# Designing a minibinder for a Trichodelitschia bisporula cell wall protein

This site on a cell wall protein from Trichodelitschia bisporula poses a problem of mixed chemistry. Its helices display leucine and other nonpolar side chains among threonines, amides and arginines. A binder has to cover the greasy parts without stripping water from polar groups that it cannot pair. Computer prediction supplies every structure and outcome here, with no assay behind them.

Target sequence: MRFSVTSLLTFSSLAFSLPIEQQPNANPTETAIQQTTRGLKTLSNSLNALTARNADVVSLSSQIMRNGNGLTSIMREGAYQVRRGPDLNVNEALFLTQPVNDMITQTQQTTQSWSASKRIIIGSGGKTVTLNILNDHLAAAAEFSDAMVAKMPALAKSTAQLYGTRAKMLIETAINEFKRS

Starting binder, 73 residues in two helices: SELAKKLAKLYFKYTAKEQEYELKYNYYLFKYKQALKDDSSKAEYYKKKAEYYKKKAEEYKKKVEEVKALLAQ

Co-folded model of the target and the binder:
């Protein structure tokens, strides 16, 4: 039996071709923003479910903790992938403005979901674990923001910093609300 | 083009201004909600500051959209 060099190259070419389907519209920074927005929405949905009639508080508390820790992981992986990615040109930065705005809007909605669920979470003994989750979110958001700013073109860096500051302030608002309780 | 470069610079400048005013709006909105909870006489002051900064943010959001429309040409 003989292995052909052509056969090995053929398999390598097929493997090479398959990753193309994994990167439609692939920009590591845009992907990281979209995954973060999805993680924020998933967390918000689980928090909103706590306030529903007949809420299964034990099951939902587990889900909220998983979604909260999952969001930290998404942001930290996003920061890592952004830093490994290329510097963004002006056109790429322009296209990211809408995804970033959507992410900030979802951050605000998720902060509102934390606030609305606060009494139930505290009443269930979840204050400390929630503060730990939120502090992890704050640190991960700072890491993500710093990674994005580092990759922005010069004329967009201060704008990117302001978006990062806004996201951190929204998370801090949630932290402060739980601390005061 | 040189026009496109100038418009991109304005776009990011106006976007930064919008975000600065959104930050100030959120800060004073938080202070207003706190003052209501504490039954503080400062609540009306914080409400007026929040309204002012929201108005400023909307003015710059309008400028951003105007520049965005010009960039699309």
């Amino acid at each position: 039996m003989r292995f052909s060099v052509t056969s090995l190259l053929t398999f390598s070419s097929l493997a090479f071709s398959l990753p193309i389907e994994q990167q439609p519209n692939a920009n590591p920074t845009e992907t990281a923003i979209q995954q973060t927005t999805r993680g924020l929405k998933t967390l918000s949905n689980s928090l909103n479910a706590l306030t529903a009639r007949n809420a299964d508080v034990v099951s939902l508390s587990s889900q909220i903790m998983r979604n909260g820790n999952g969001l930290t992981s998404i942001m930290r992986e996003g920061a890592y992938q952004v830093r490994r990615g290329p510097d963004l040109n002006v056109n790429e930065a322009l296209f990211l403005t809408q995804p970033v705005n959507d992410m900030i809007t979802q951050t605000q909605q998720t902060t509102q979901s934390w606030s609305a669920s606060k009494r139930i979470i505290i009443g269930s003994g979840g204050k400390t674990v929630t503060l730990n989750i939120l502090n992890d979110h704050l640190a991960a958001a700072a890491e993500f923001s710093d990674a994005m700013v580092a990759k922005m073109p010069a004329l967009a860096k201060s704008t990117a910093q302001l978006y990062g500051t806004r996201a951190k302030m929204l998370i801090e608002t949630a932290i402060n609300e739980f601390k005061r309780s | 083009s040189e026009l496109a470069k100038k418009l991109a610079k304005l776009y990011f400048k106006y976007t930064a201004k919008e975000q600065e005013y959104e930050l100030k709006y959120n800060y004073y909105l938080f202070k207003y909600k706190q003052a209501l909870k504490d039954d503080s006489s400062k609540a009306e002051y914080y409400k007026k500051k929040a309204e002012y900064y929201k108005k400023k943010a909307e003015e710059y959001k309008k400028k951003v959209e105007e520049v965005k429309a010009l960039l699309a040409q």

Each step mutates the reference, meaning the best design so far, and is compared with it. All mutations are in the binder, and residues numbered 90 or higher belong to the target. At the start, the binder's first helix lays Y11 and F12 against a largely hydrophobic patch around L94, then runs past R166 toward R180.

## From the L94 patch to R180

Step 1 pairs F12→Y with A16→G, and predicted binding is weaker. Tyrosine keeps the phenylalanine's contacts with target A93, L94, L155, A156 and T159, adding hydrogen bonds to the backbone of A93 and L94. Glycine only grazes T159, where alanine packs, and binder E20 loses L162. Burying a hydroxyl or loosening the helix with glycine could each outweigh the new bonds. The reference stays.

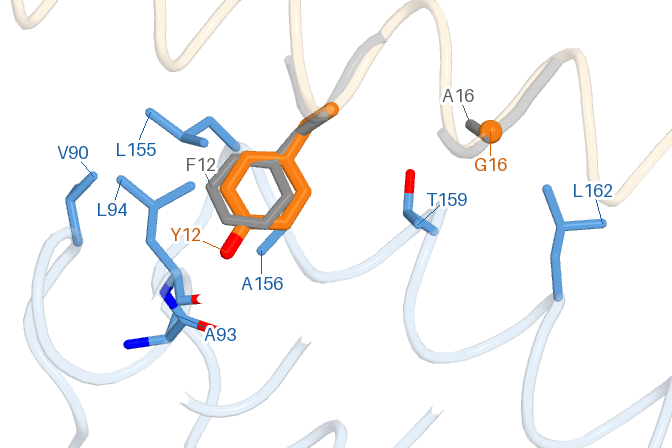
F12→Y and A16→G near target A93, L94 and T159, with old side chains gray, new ones orange and target residues blue. Each close-up shows one of several predicted models, with close polar atoms joined by dashes; the description keeps to bonds found in a majority of the models.

With E22→D and L23→G in step 2, the modelled interface deteriorates. Aspartate preserves the salt bridge to target R166, but glycine gives up nearly all of leucine's packing on T165, R166 and M169. That loss is the likelier cause, though the mutations are not tested separately. Neither is kept.

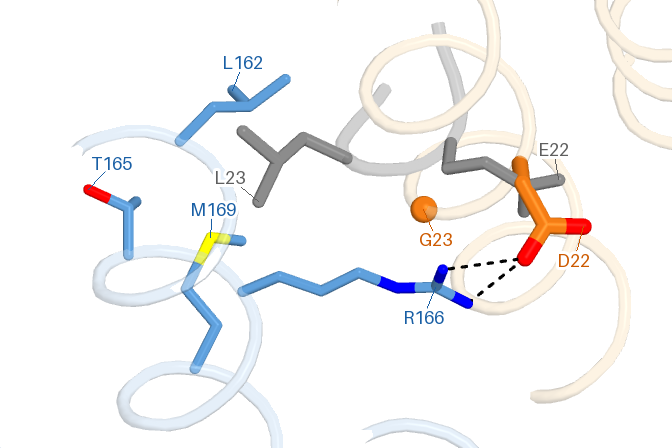
E22→D and L23→G beside target T165, R166 and M169.

Step 3 brings A16→L and E22→Y, which together weaken predicted binding and are dropped. Leucine touches target S158 and L162 instead of T159, while tyrosine rests on R166 without a salt bridge. Binder L23 trades T165 for L162, and N26 loses M169. The two larger side chains may disturb how the helix sits.

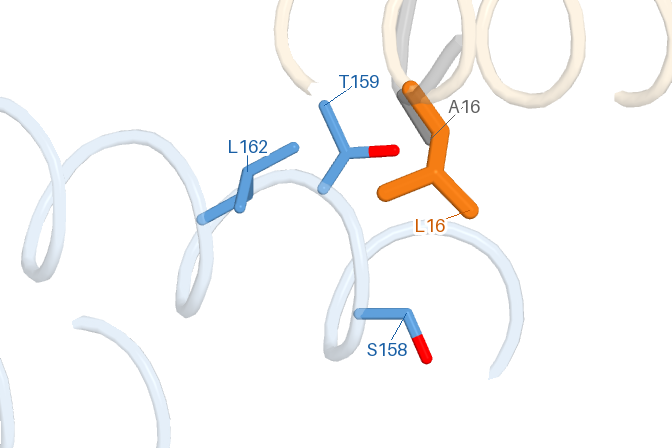
A16→L with target S158, T159 and L162.

Q34→L, in step 4, leaves predicted binding about the same. A hydrogen bond to target R180 gives way to packing against that residue, suggesting that this outlying bond matters little. The reference retains glutamine.

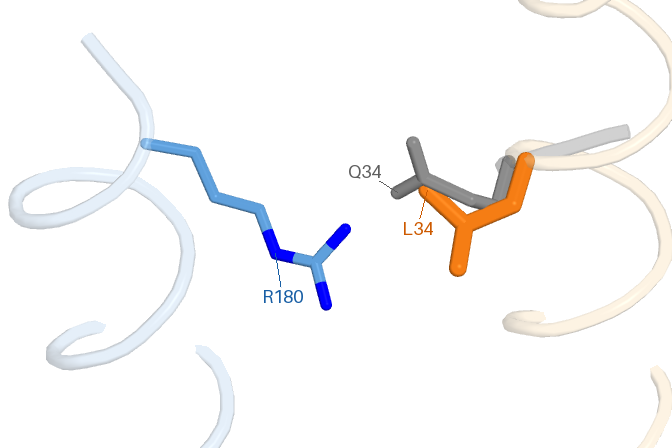
Q34→L next to target R180.

## Around L94 and T159

In step 5, A4→F improves the modelled interface. Alanine makes no steady contact from this position near the start of the first helix, whereas phenylalanine reaches target V90 and L94. The ring probably helps by shielding more nonpolar surface from water, extending the patch that Y11 and F12 cover. This design becomes the reference.

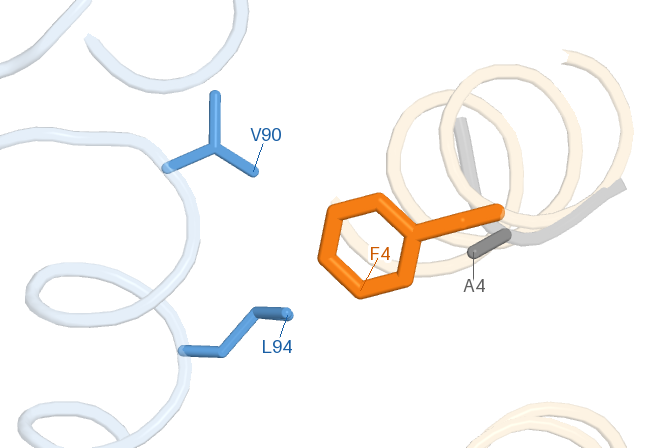
A4→F by target V90 and L94, with the old binder laid onto the new pose.

Step 6 introduces A16→R, with little change in predicted binding. Arginine keeps the contact with target T159, adds packing on S158 and L162, and hydrogen-bonds to S158, while binder Q34 loses R180. Position 16 evidently has room for a long side chain, but the extra contacts bring no clear gain, and alanine stays.

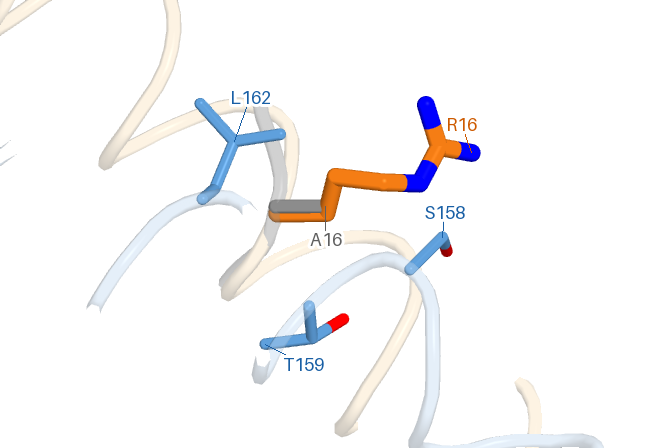
A16→R among target S158, T159 and L162.

Y11→R and F12→Y follow in step 7, and predicted binding is much weaker. In the reference, both rings pack on target L94, and Y11 also packs on and hydrogen-bonds to T97. The variant cannot be placed reliably, so its contacts are unknown. F12→Y still allows a pose in step 1, which casts suspicion on putting a charge at position 11, alone or in combination. Both mutations are discarded.

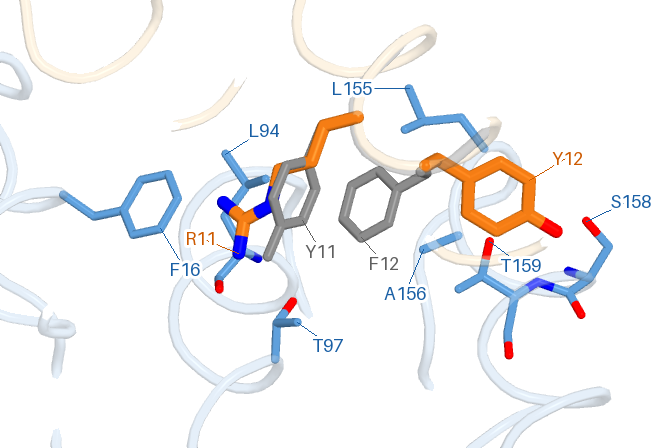
Y11→R and F12→Y near target L94, T97 and L155, with the variant laid onto the earlier design's pose.

## The Y163 and R166 face and its edges

Step 8 is Q19→E, and the modelled interface deteriorates. Glutamine packs on target Y163 and hydrogen-bonds to R166. Glutamate packs on L162, Y163 and R166 and forms a salt bridge with the arginine, but binder E22 loses its own bridge and packing there. The two acids may compete for one partner, and a charge may be costly to bury beside L162 and Y163. The reference is unchanged.

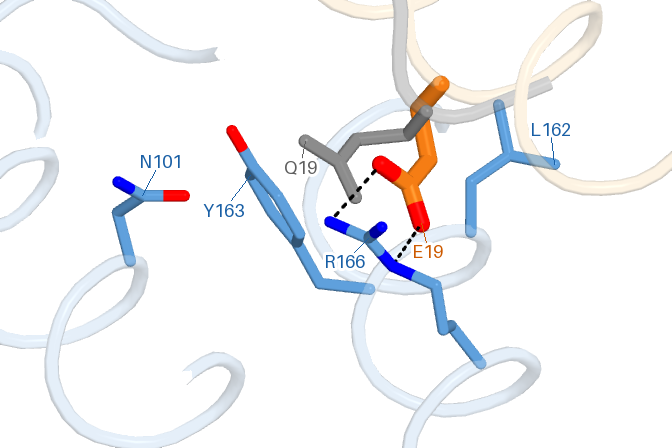
Q19→E among target L162, Y163 and R166.

T15→A and Q19→N make up step 9, where predicted binding is stronger. Threonine's packing on target T159 and Y163 dwindles to a slight touch on T159. Asparagine preserves the hydrogen bond to R166 and packs on L162, Y163 and R166, although binder E22 loses its salt bridge. Smaller side chains may let the helix settle better, and alanine favors helical structure, but neither mutation is isolated. Both enter the reference.

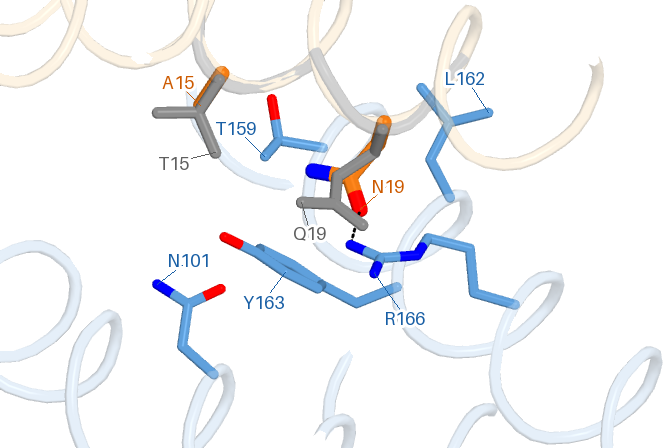
T15→A and Q19→N facing target T159, L162, Y163 and R166.

Predicted binding holds level with K9→L in step 10. Lysine has no steady contact, and leucine merely brushes target L155, probably burying too little surface to matter. Lysine remains.

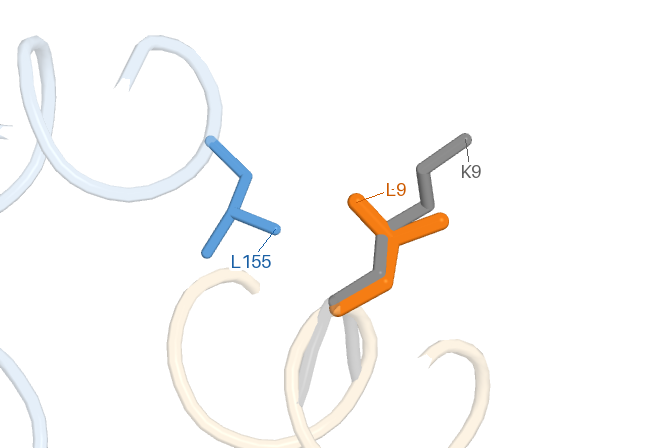
K9→L near target L155.

Step 11, L23→F, makes the modelled interface deteriorate sharply. Leucine packs on target T165, R166 and M169, whereas phenylalanine lies against Q108, R166 and L170 in a shifted pose. New hydrogen bonds form to N101, Q108 and Y163, but binder F4 leaves L94, and Y11 and F12 lose their bonds to T97 and T159. The ring may be too bulky to fit without displacing the helix. It is not kept.

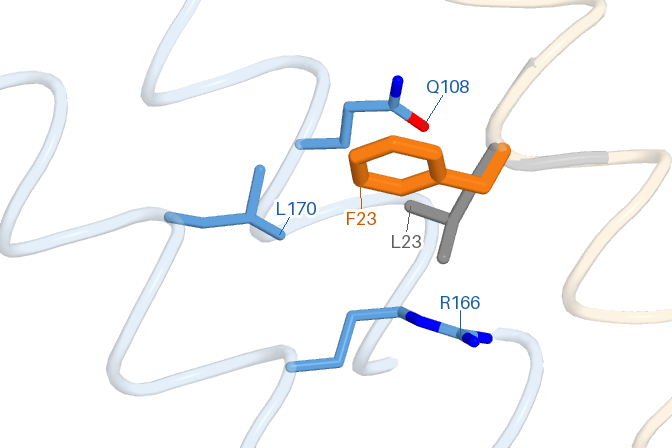
L23→F with target Q108, R166 and L170, with the old binder laid onto the new pose.

Step 12 combines N19→Q and F30→P, and the modelled interface comes out about even. Glutamine maintains the hydrogen bond to target R166, and binder E22 regains its salt bridge. Proline touches T173, whereas phenylalanine packs on R180. Unless the effects cancel, either amide serves at position 19, and this far stretch tolerates even a residue that tends to kink helices. The reference stands.

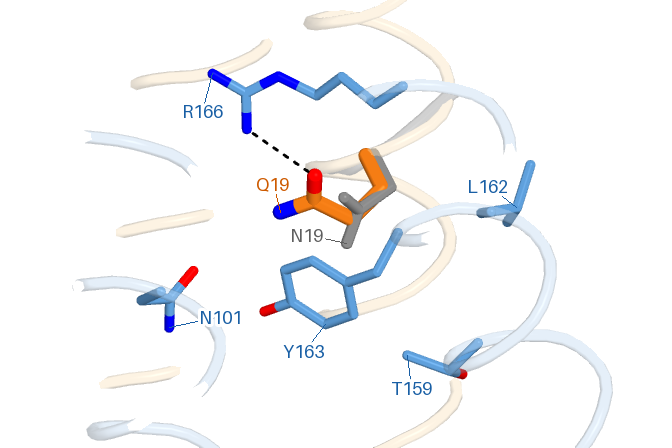
N19→Q beside target L162, Y163 and R166.

## The second helix and the Q108 side

L71→R weakens predicted binding in step 13. Both side chains reach from the binder's second helix to pack on target L94, so the contacts alone do not explain the result. A charged group is plausibly a poorer neighbor for this hydrophobic patch, and leucine stays.

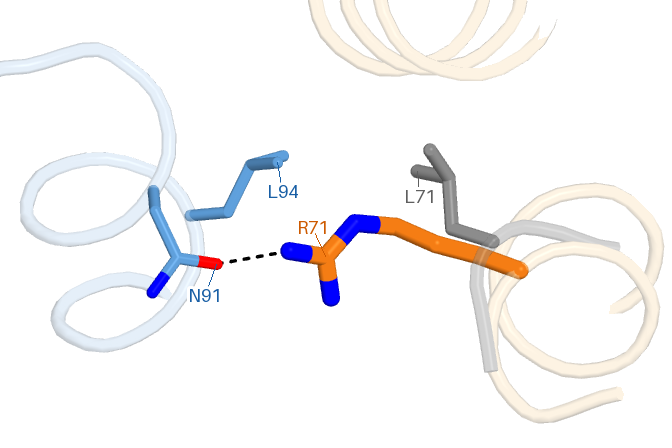
L71→R near target N91 and L94.

Step 14 reverses a charge with E22→K, and the modelled interface improves. Glutamate packs on target R166, while lysine only skims T105 and Q108 as the pose shifts. Binder A8 now packs on L94, K9 packs on L155, and A15 makes a backbone hydrogen bond with N101. L23 lies against I104 and Q108.

The hydrogen bonds from Y11 to T97 and F12 to T159 disappear, as in step 11, so neither seems essential, but this time F4 stays on L94. Lysine probably acts indirectly, disfavoring the old placement beside the positive R166. The variant becomes the reference.

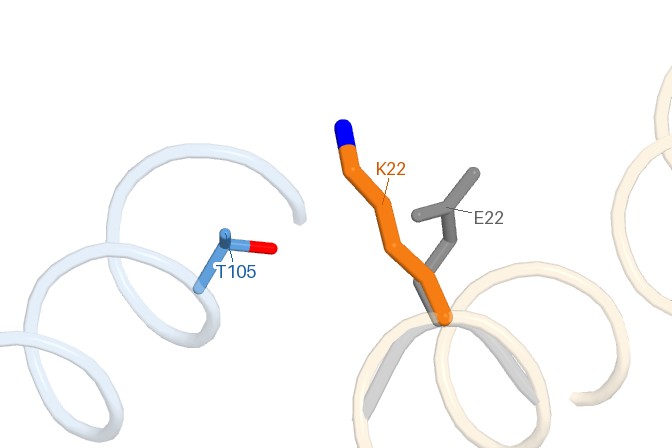
E22→K near target T105, with the old binder laid onto the new pose.

With K5→R and L23→F in step 15, predicted binding is far weaker. Position 5 scarcely reaches target L155 with either side chain. Phenylalanine keeps Q108 but exchanges I104 for R166 and L170. Binder F12 loses T159, and A15 and A16 lose their backbone hydrogen bonds with N101 and R166. Given step 11, the ring is the likely cause, and neither mutation is retained.

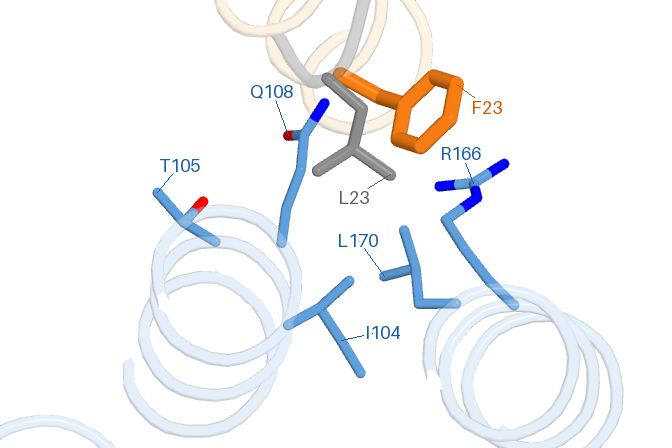
L23→F among target I104, Q108, R166 and L170.

## What the site asks of a binder

The best design comes from step 14 and carries A4→F, T15→A, Q19→N and E22→K. Its modelled interface is confident, and predicted binding is far stronger than at the start.

Final binder: SELFKKLAKLYFKYAAKENEYKLKYNYYLFKYKQALKDDSSKAEYYKKKAEYYKKKAEEYKKKVEEVKALLAQ

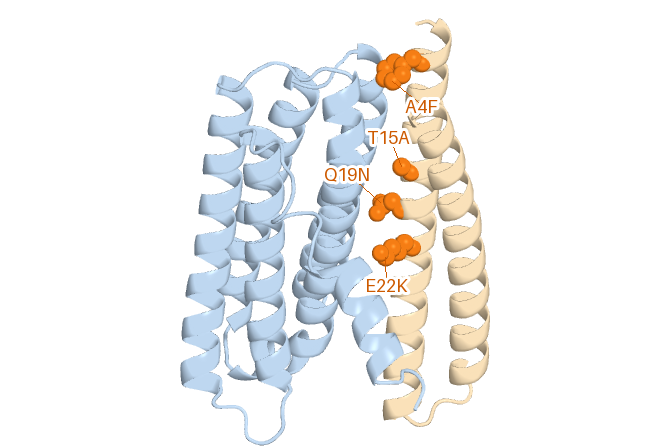
The whole final complex, with the target pale blue, the binder pale orange and side chains that differ from the start as orange spheres.

The predictions favor hydrophobic cover around target L94, supplied by aromatic rings at binder positions 4, 11 and 12 and leucine at 71. Along the middle of the helix, they favor alanine at 15 together with a neutral amide at 19 that hydrogen-bonds to R166. Lysine at 22 is preferred to glutamate, and leucine at 23 fits against I104 and Q108. Beyond it, binder N26 hydrogen-bonds to Q108 and Q112, and F30 packs on Q112, S115 and A116, though these contacts are untested in this pose.

The same predictions argue against arginine beside L94, glutamate at 19 and phenylalanine at 23. Glycine at 16 or 23 and tyrosine at 12 also merit caution, although each appears only in paired mutations. Extra hydrogen bonds or a salt bridge to R166 do not reliably strengthen predicted binding, so judge each mutation by how the whole helix sits and whether the hydrophobic patch stays covered.